A cysteine in a loop of the target, a DUF7683 domain-containing protein from an unclassified Bradyrhizobium, meets two binding loops of the starting nanobody at once. All structures and binding effects described here are computed rather than measured, and may be mistaken.

Target sequence: MNAAHRLVGYDRQTELEKFEVAIPQRFLGEIRNVVRFDRDDPKATGCYQLTSEQARRIAGMVHRDRLPNGLDFFFEAYAANLDY

Starting nanobody sequence: QVQLQESGGGLVAAGGSLRLSCAASGNTFRILLTGWYRQAPGKERELVASIFLGGNAAYADSVKGRFTISRDNAKNTVYLAMASLKPEDTAVYYCAAIQNKGYVNGFMPESEYDYWGQGTQVTVSS

Co-folded model of the target and the binder:
């Protein structure tokens, strides 16, 4: 799997997933300037809650210029990548 | 504030199955990680399984392949389906949750959990 991560949005009221875009591995270096990874999680295998600005910056790297309103955004690994 | 209520515990023969439920109430917005812990008499409390808001799950090695954690966000409820139960699974099982944290992983330390249930007893007879 070339993409190990995603930008995902959950509806603020229902918490159902309403948005997802894959984030290729090559962007992790640049994403470190947007999201402070936990020191014990250098490969970002956990789940990171994003501000709207952080979400927008990450989406821009993969050419998604518009994010839906009313969502909470996260940067997280795909389920298949949960084994450390 | 969040209240967690466990249910579904009981006495079961070895090889049997149980399903535990953890119902969350109160201000449940952004519960990012829900975990099941267990504590046998005289032992430290240990993580059994945990589940992210989005459904990704982590398991202790001792329960992999036998236990399944799942969540129903519409009902604010997390389930632990336990199969192939063994006497060593006998313990009080606790539900716990982390709310509004900037980072979580499936193996967060016990001290990072914000809310705890009262526990439900599971007893597996030989």
């Amino acid at each position: 799997m070339n993409a190990a991560h995603r930008l995902v949005g959950y509806d603020r009221q229902t918490e159902l997933e309403k948005f997802e875009v894959a984030i290729p591995q090559r962007f992790l270096g640049e994403i470190r300037n947007v999201v402070r990874f936990d020191r014990d999680d250098p490969k970002a295998t956990g789940c990171y809650q994003l501000t709207s600005e952080q979400a927008r910056r990450i989406a821009g790297m993969v050419h998604r210029d518009r994010l839906p309103n009313g969502l909470d955004f996260f940067f997280e690994a795909y389920a298949a990548n949960l084994d450390y | 504030q969040v209240q967690l209520q466990e249910s579904g515990g009981g006495l079961v023969a070895a090889g049997g199955s149980l399903r535990l439920s953890c119902a969350a109430s109160g201000n449940t917005f952004r519960i990012l990680l829900t975990g099941w812990y267990r504590q046998a008499p005289g032992k430290e409390r240990e993580l059994v399984a945990s589940i992210f808001l989005g459904g990704n799950a982590a398991y202790a090695d001792s329960v992999k392949g036998r236990f399944t954690i799942s969540r129903d966000n519409a009902k604010n409820t997390v389930y632990l389906a336990m199969a192939s139960l063994k006497p060593e699974d006998t313990a009080v099982y606790y539900c716990a949750a982390i709310q509004n944290k900037g980072y979580v992983n499936g193996f967060m330390p016990e001290s990072e959990y914000d809310y705890w249930g009262q526990g439900t007893q599971v007893t597996v007879s030989s």

That cysteine, target C47, lies against binder F52 in CDR2 and shares a backbone hydrogen bond with binder V104 in CDR3. CDR1 faces the charged target residues R12, E15 and D72.

The first design makes the change Y103K in CDR3, and predicted affinity decreases. The tyrosine rests against target D38, D41, G46 and Y48 and hydrogen-bonds to D41, whereas the lysine variant cannot be placed reliably on the target. A positive charge might suit the two aspartates, but it apparently cannot replace a broad ring.

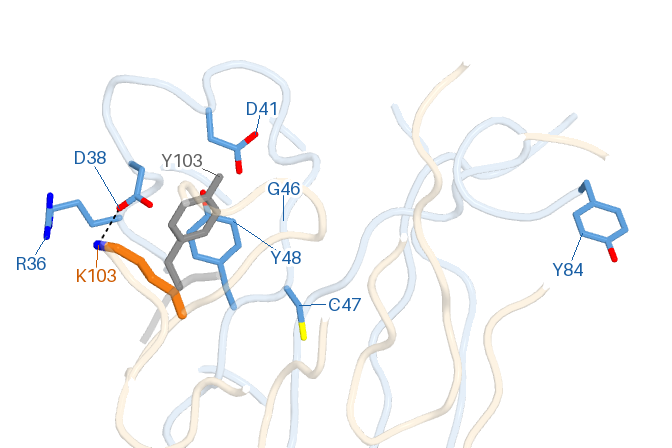
Y103K is shown with the old side chain in gray, the new one in orange and target residues, including D38, D41, G46 and Y48, in blue. Only one of the repeated predictions is pictured each time, with dashes for its possible hydrogen bonds; the discussion ignores those that don't recur across predictions.

With G102A, also in CDR3, predicted affinity stays about the same. Both residues form a backbone-to-backbone hydrogen bond with target Q49, and binder F52 gains contact with target L82. The methyl group seems tolerated without helping, and the change is not kept.

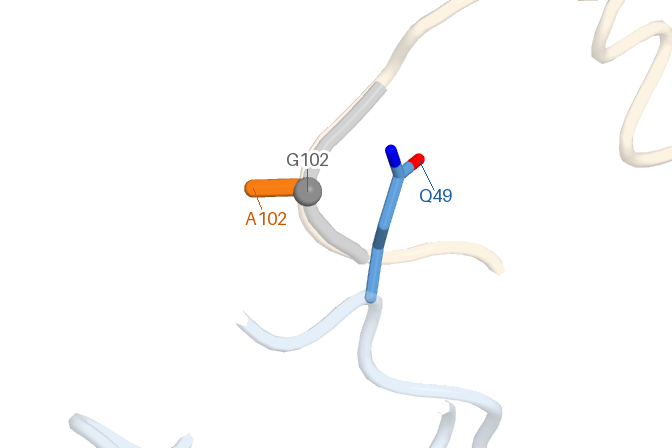
G102A is shown beside target Q49.

F52V in CDR2 decreases predicted affinity relative to the starting design. Phenylalanine covers target C47, while valine yields no dependable model of the complex. The shorter, branched side chain probably cannot reach the same surface.

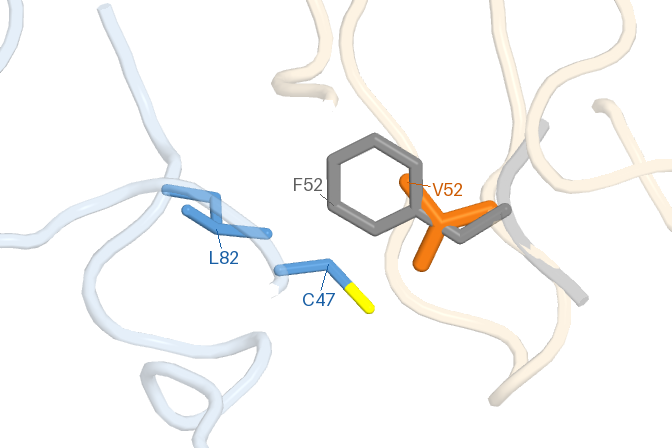
F52V is shown with target C47 and L82.

Predicted affinity decreases with the neighboring change, L53T. Leucine nestles among target Y10, E15 and F74, and with threonine the binder's placement becomes uncertain. A patch with two aromatic rings plausibly prefers the larger, nonpolar residue. The starting sequence remains the best design so far.

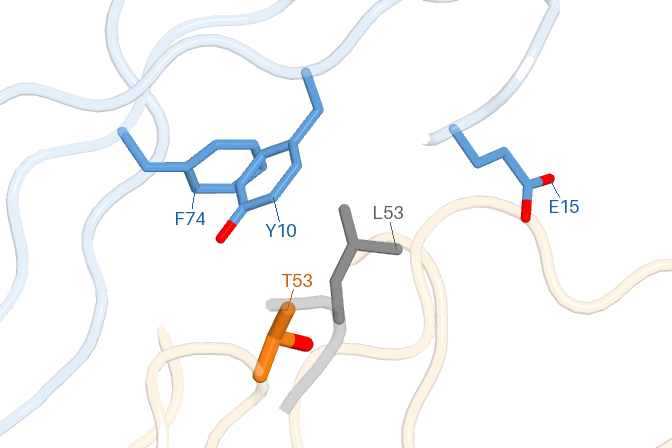
L53T is shown with target Y10, E15 and F74.

F29R in CDR1 increases predicted affinity greatly. Phenylalanine leans against target R12, whereas arginine hydrogen-bonds to that residue's backbone, and elsewhere binder N100 gains a hydrogen bond to target Q49. A long hydrogen-bond donor may suit this polar loop better than a ring, despite the positive charge on R12. F29R is carried forward as the best design so far.

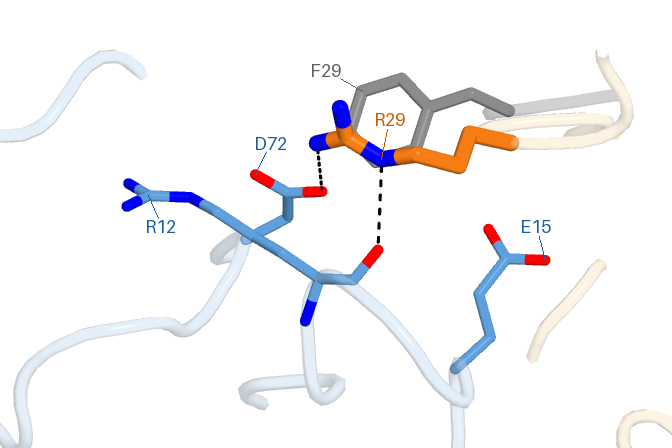
F29R is shown with target R12, E15 and D72.

Adding F107L in CDR3 to that design decreases predicted affinity. Both side chains contact target Y84, so the contacts alone do not explain the result. An aromatic ring may simply fit that tyrosine better, and F107 stays.

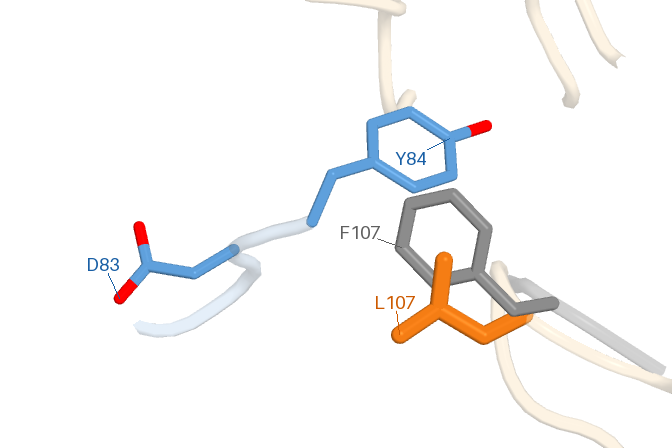
F107L is shown with target D83 and Y84.

For T28I in CDR1, predicted affinity decreases. Either residue only grazes target E15, but the hydrogen bond from binder N100 to target Q49 disappears. That loss may contribute, although the local contacts do not show how it arises.

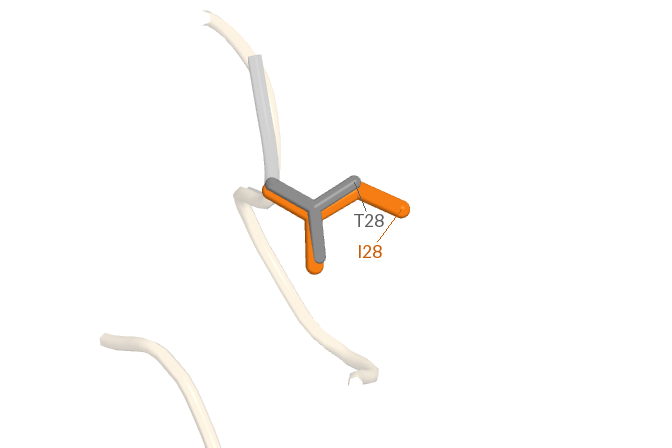
T28I is shown with no target residue near enough to draw.

V104Q in CDR3 brings a large decrease in predicted affinity. Valine pairs its backbone with that of target C47, and the glutamine variant has no trustworthy bound arrangement. Glutamine has the same backbone groups, so the side chain presumably matters indirectly, perhaps because branched valine favors the extended shape that such pairing needs.

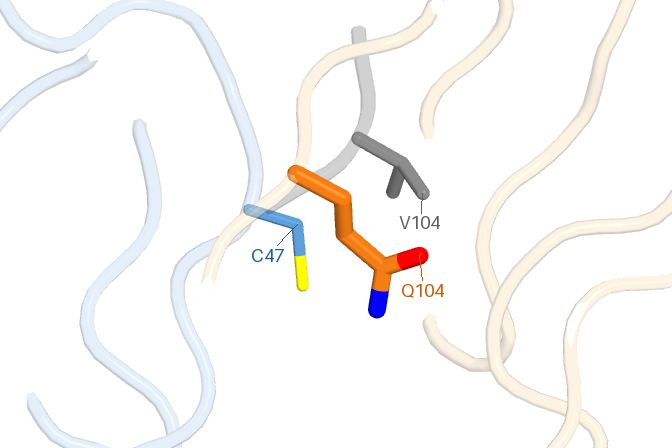
V104Q is shown beside target C47.

Further along CDR3, G106Q leaves predicted affinity essentially unchanged. A marginal contact with target Y84 gives way to one with target L82, and binder N73 comes to rest against target E15. There appears to be room for a side chain here, but glutamine is not retained.

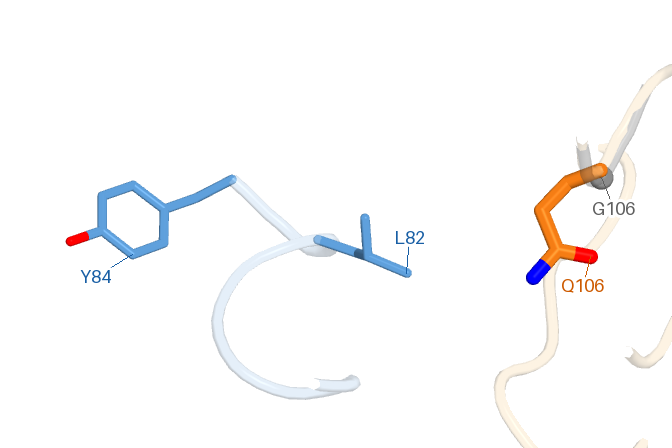
G106Q is shown with target L82 and Y84.

R29S revisits CDR1, and predicted affinity decreases. Serine merely brushes target E15 and lacks the hydrogen bond to the target R12 backbone, while binder N100 loses its bond to target Q49. Taken with the phenylalanine result, this suggests that arginine's reach and charge offer something that neither bulk nor polarity alone supplies.

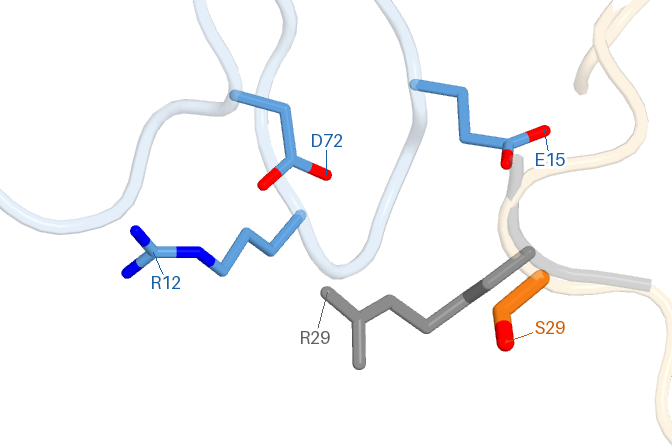
R29S is shown with target R12, E15 and D72.

With Y103H in CDR3, predicted affinity decreases sharply. In the best design so far, tyrosine still lies against target D38, D41, G46 and Y48, though without the hydrogen bond to D41. The histidine variant cannot be positioned with confidence. Since neither lysine nor a smaller ring substitutes, the breadth of the tyrosine ring is probably important.

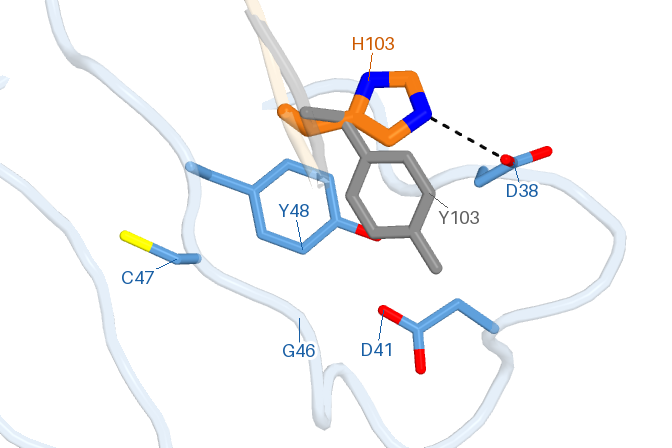
Y103H is shown with target D38, D41, G46, C47 and Y48.

R30Y in CDR1 greatly decreases predicted affinity. Arginine forms a salt bridge with target D72, despite lying near the like charge of target R12. Tyrosine keeps the backbone hydrogen bond to target E15, contacts E15, D72 and F74, and hydrogen-bonds to D72, while binder N100 loses its bond to target Q49. The new neutral contacts seem a poor exchange for the charge pair.

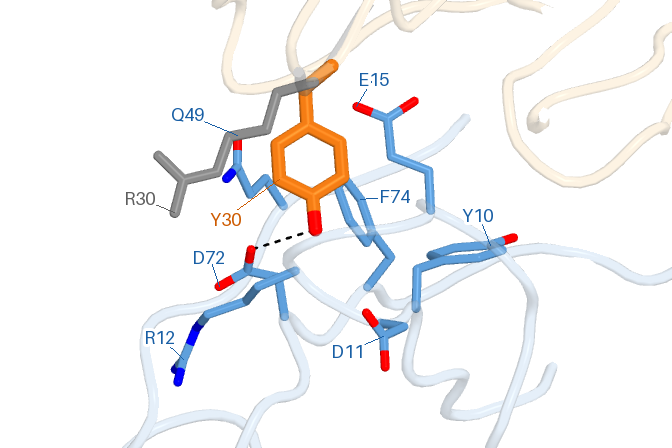
R30Y is shown with target residues including R12, E15, D72 and F74.

R30A at the same position produces a large decrease in predicted affinity. The backbone bond to target E15 survives, but the salt bridge to target D72 is gone, as is the bond between binder N100 and target Q49. Small and large neutral replacements both fare poorly, which points to the charge, and R30 is kept.

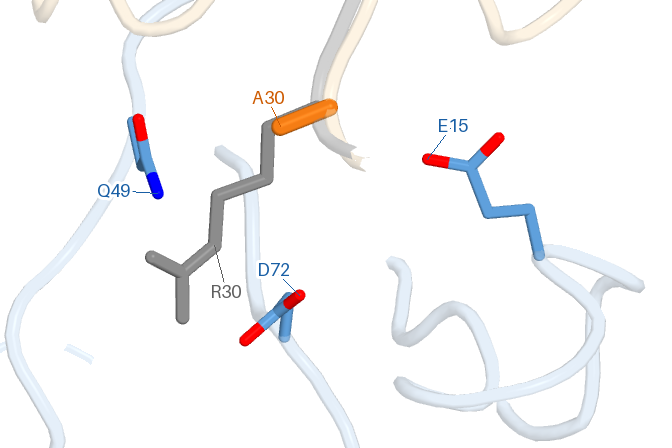
R30A is shown with target E15, Q49 and D72.

Predicted affinity holds roughly steady with Y59D in CDR2. Neither residue makes lasting contact with the target, which probably explains the tolerance for so different a side chain. Binder L32 gains contact with target Q49 to no evident benefit, and the change is set aside.

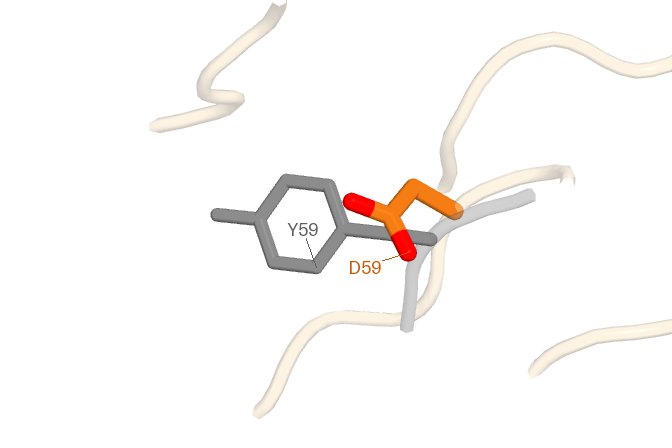
Y59D is shown with no target residue close enough to include.

N100G in CDR3 decreases predicted affinity. Asparagine hydrogen-bonds to target Q49, whereas glycine has no persistent partner. This supports a contribution from that bond, although glycine may also loosen the loop.

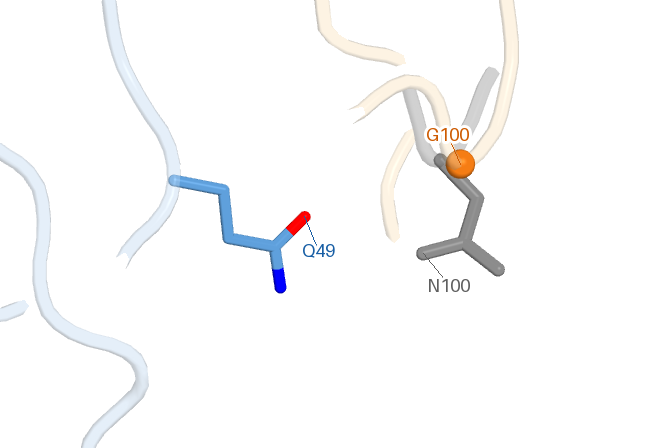
N100G is shown beside target Q49.

When CDR2 carries G54L, predicted affinity decreases steeply. Glycine lies just within reach of target R6, Y10 and E76, and leucine leaves the binding geometry unresolved. There may be too little room against these strand residues, or the loop may need a backbone shape that glycine adopts easily.

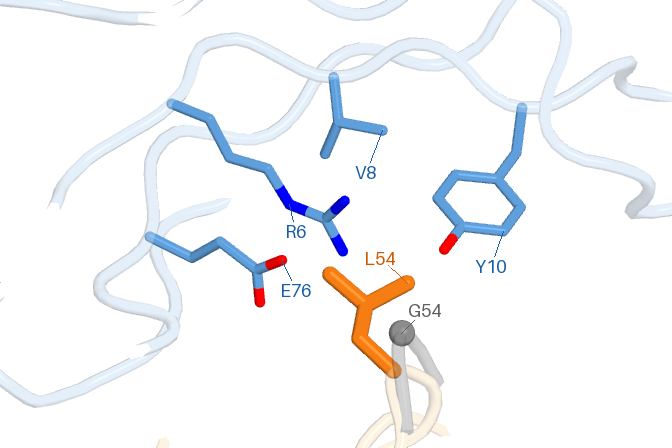
G54L is shown with target R6, V8, Y10 and E76.

G106L in CDR3 increases predicted affinity. Glycine skims only target Y84, while leucine lightly touches both L82 and Y84. Binder R30 gains packing against target D72 and binder K101 gains a backbone hydrogen bond to target Q49, although binder R29 loses its bond to the target R12 backbone. Since glutamine makes little difference here, nonpolar character may be what helps, but such light contacts explain the gain only in part. The change is kept.

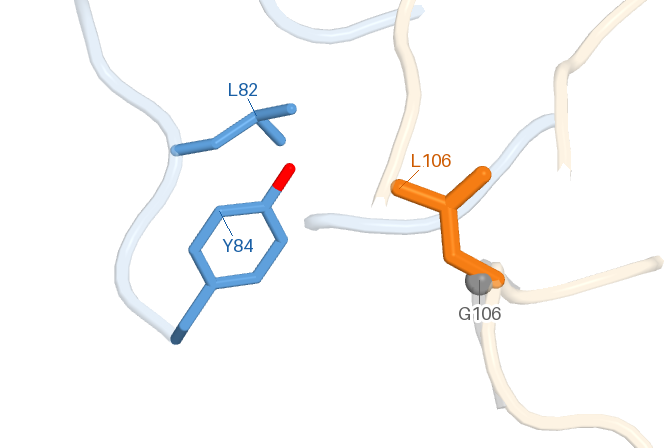
G106L is shown with target L82 and Y84.

The best design overall is F29R/G106L, with predicted affinity greatly increased over the start and an interface modelled with moderate confidence. In it, binder R29 lies against target R12, and binder R29 and R30 both form salt bridges with target D72.

Final nanobody sequence: QVQLQESGGGLVAAGGSLRLSCAASGNTRRILLTGWYRQAPGKERELVASIFLGGNAAYADSVKGRFTISRDNAKNTVYLAMASLKPEDTAVYYCAAIQNKGYVNLFMPESEYDYWGQGTQVTVSS

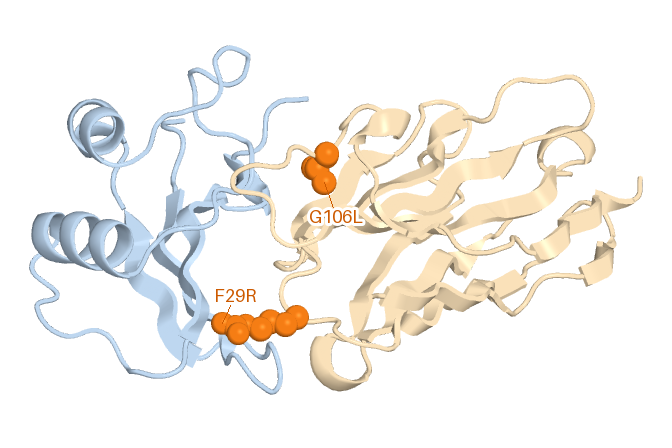
The final complex is shown with the target in pale blue, the binder in pale orange and the F29R/G106L side chains as orange spheres.

The predictions favor a binder that engages this target with all three loops. In CDR1, they favor arginine at positions 29 and 30, within reach of target D72. In CDR2, they favor large nonpolar side chains, F52 against target C47 and L53 against target Y10 and F74, followed by glycine at position 54. In CDR3, they favor backbone pairing of G102 and V104 with target Q49 and C47, supported by the N100 hydrogen bond and the broad ring of Y103. Leucine at binder position 106 and phenylalanine at 107 suit the region around target Y84.

The changes they disfavor are neutral residues at binder positions 29 and 30, smaller side chains at 52, 53 and 107, bulk at 54, lysine or histidine at 103, glutamine at 104, glycine at 100 and isoleucine at 28. Most of these positions are sampled with a single substitution, so the broader chemical preferences remain inferences.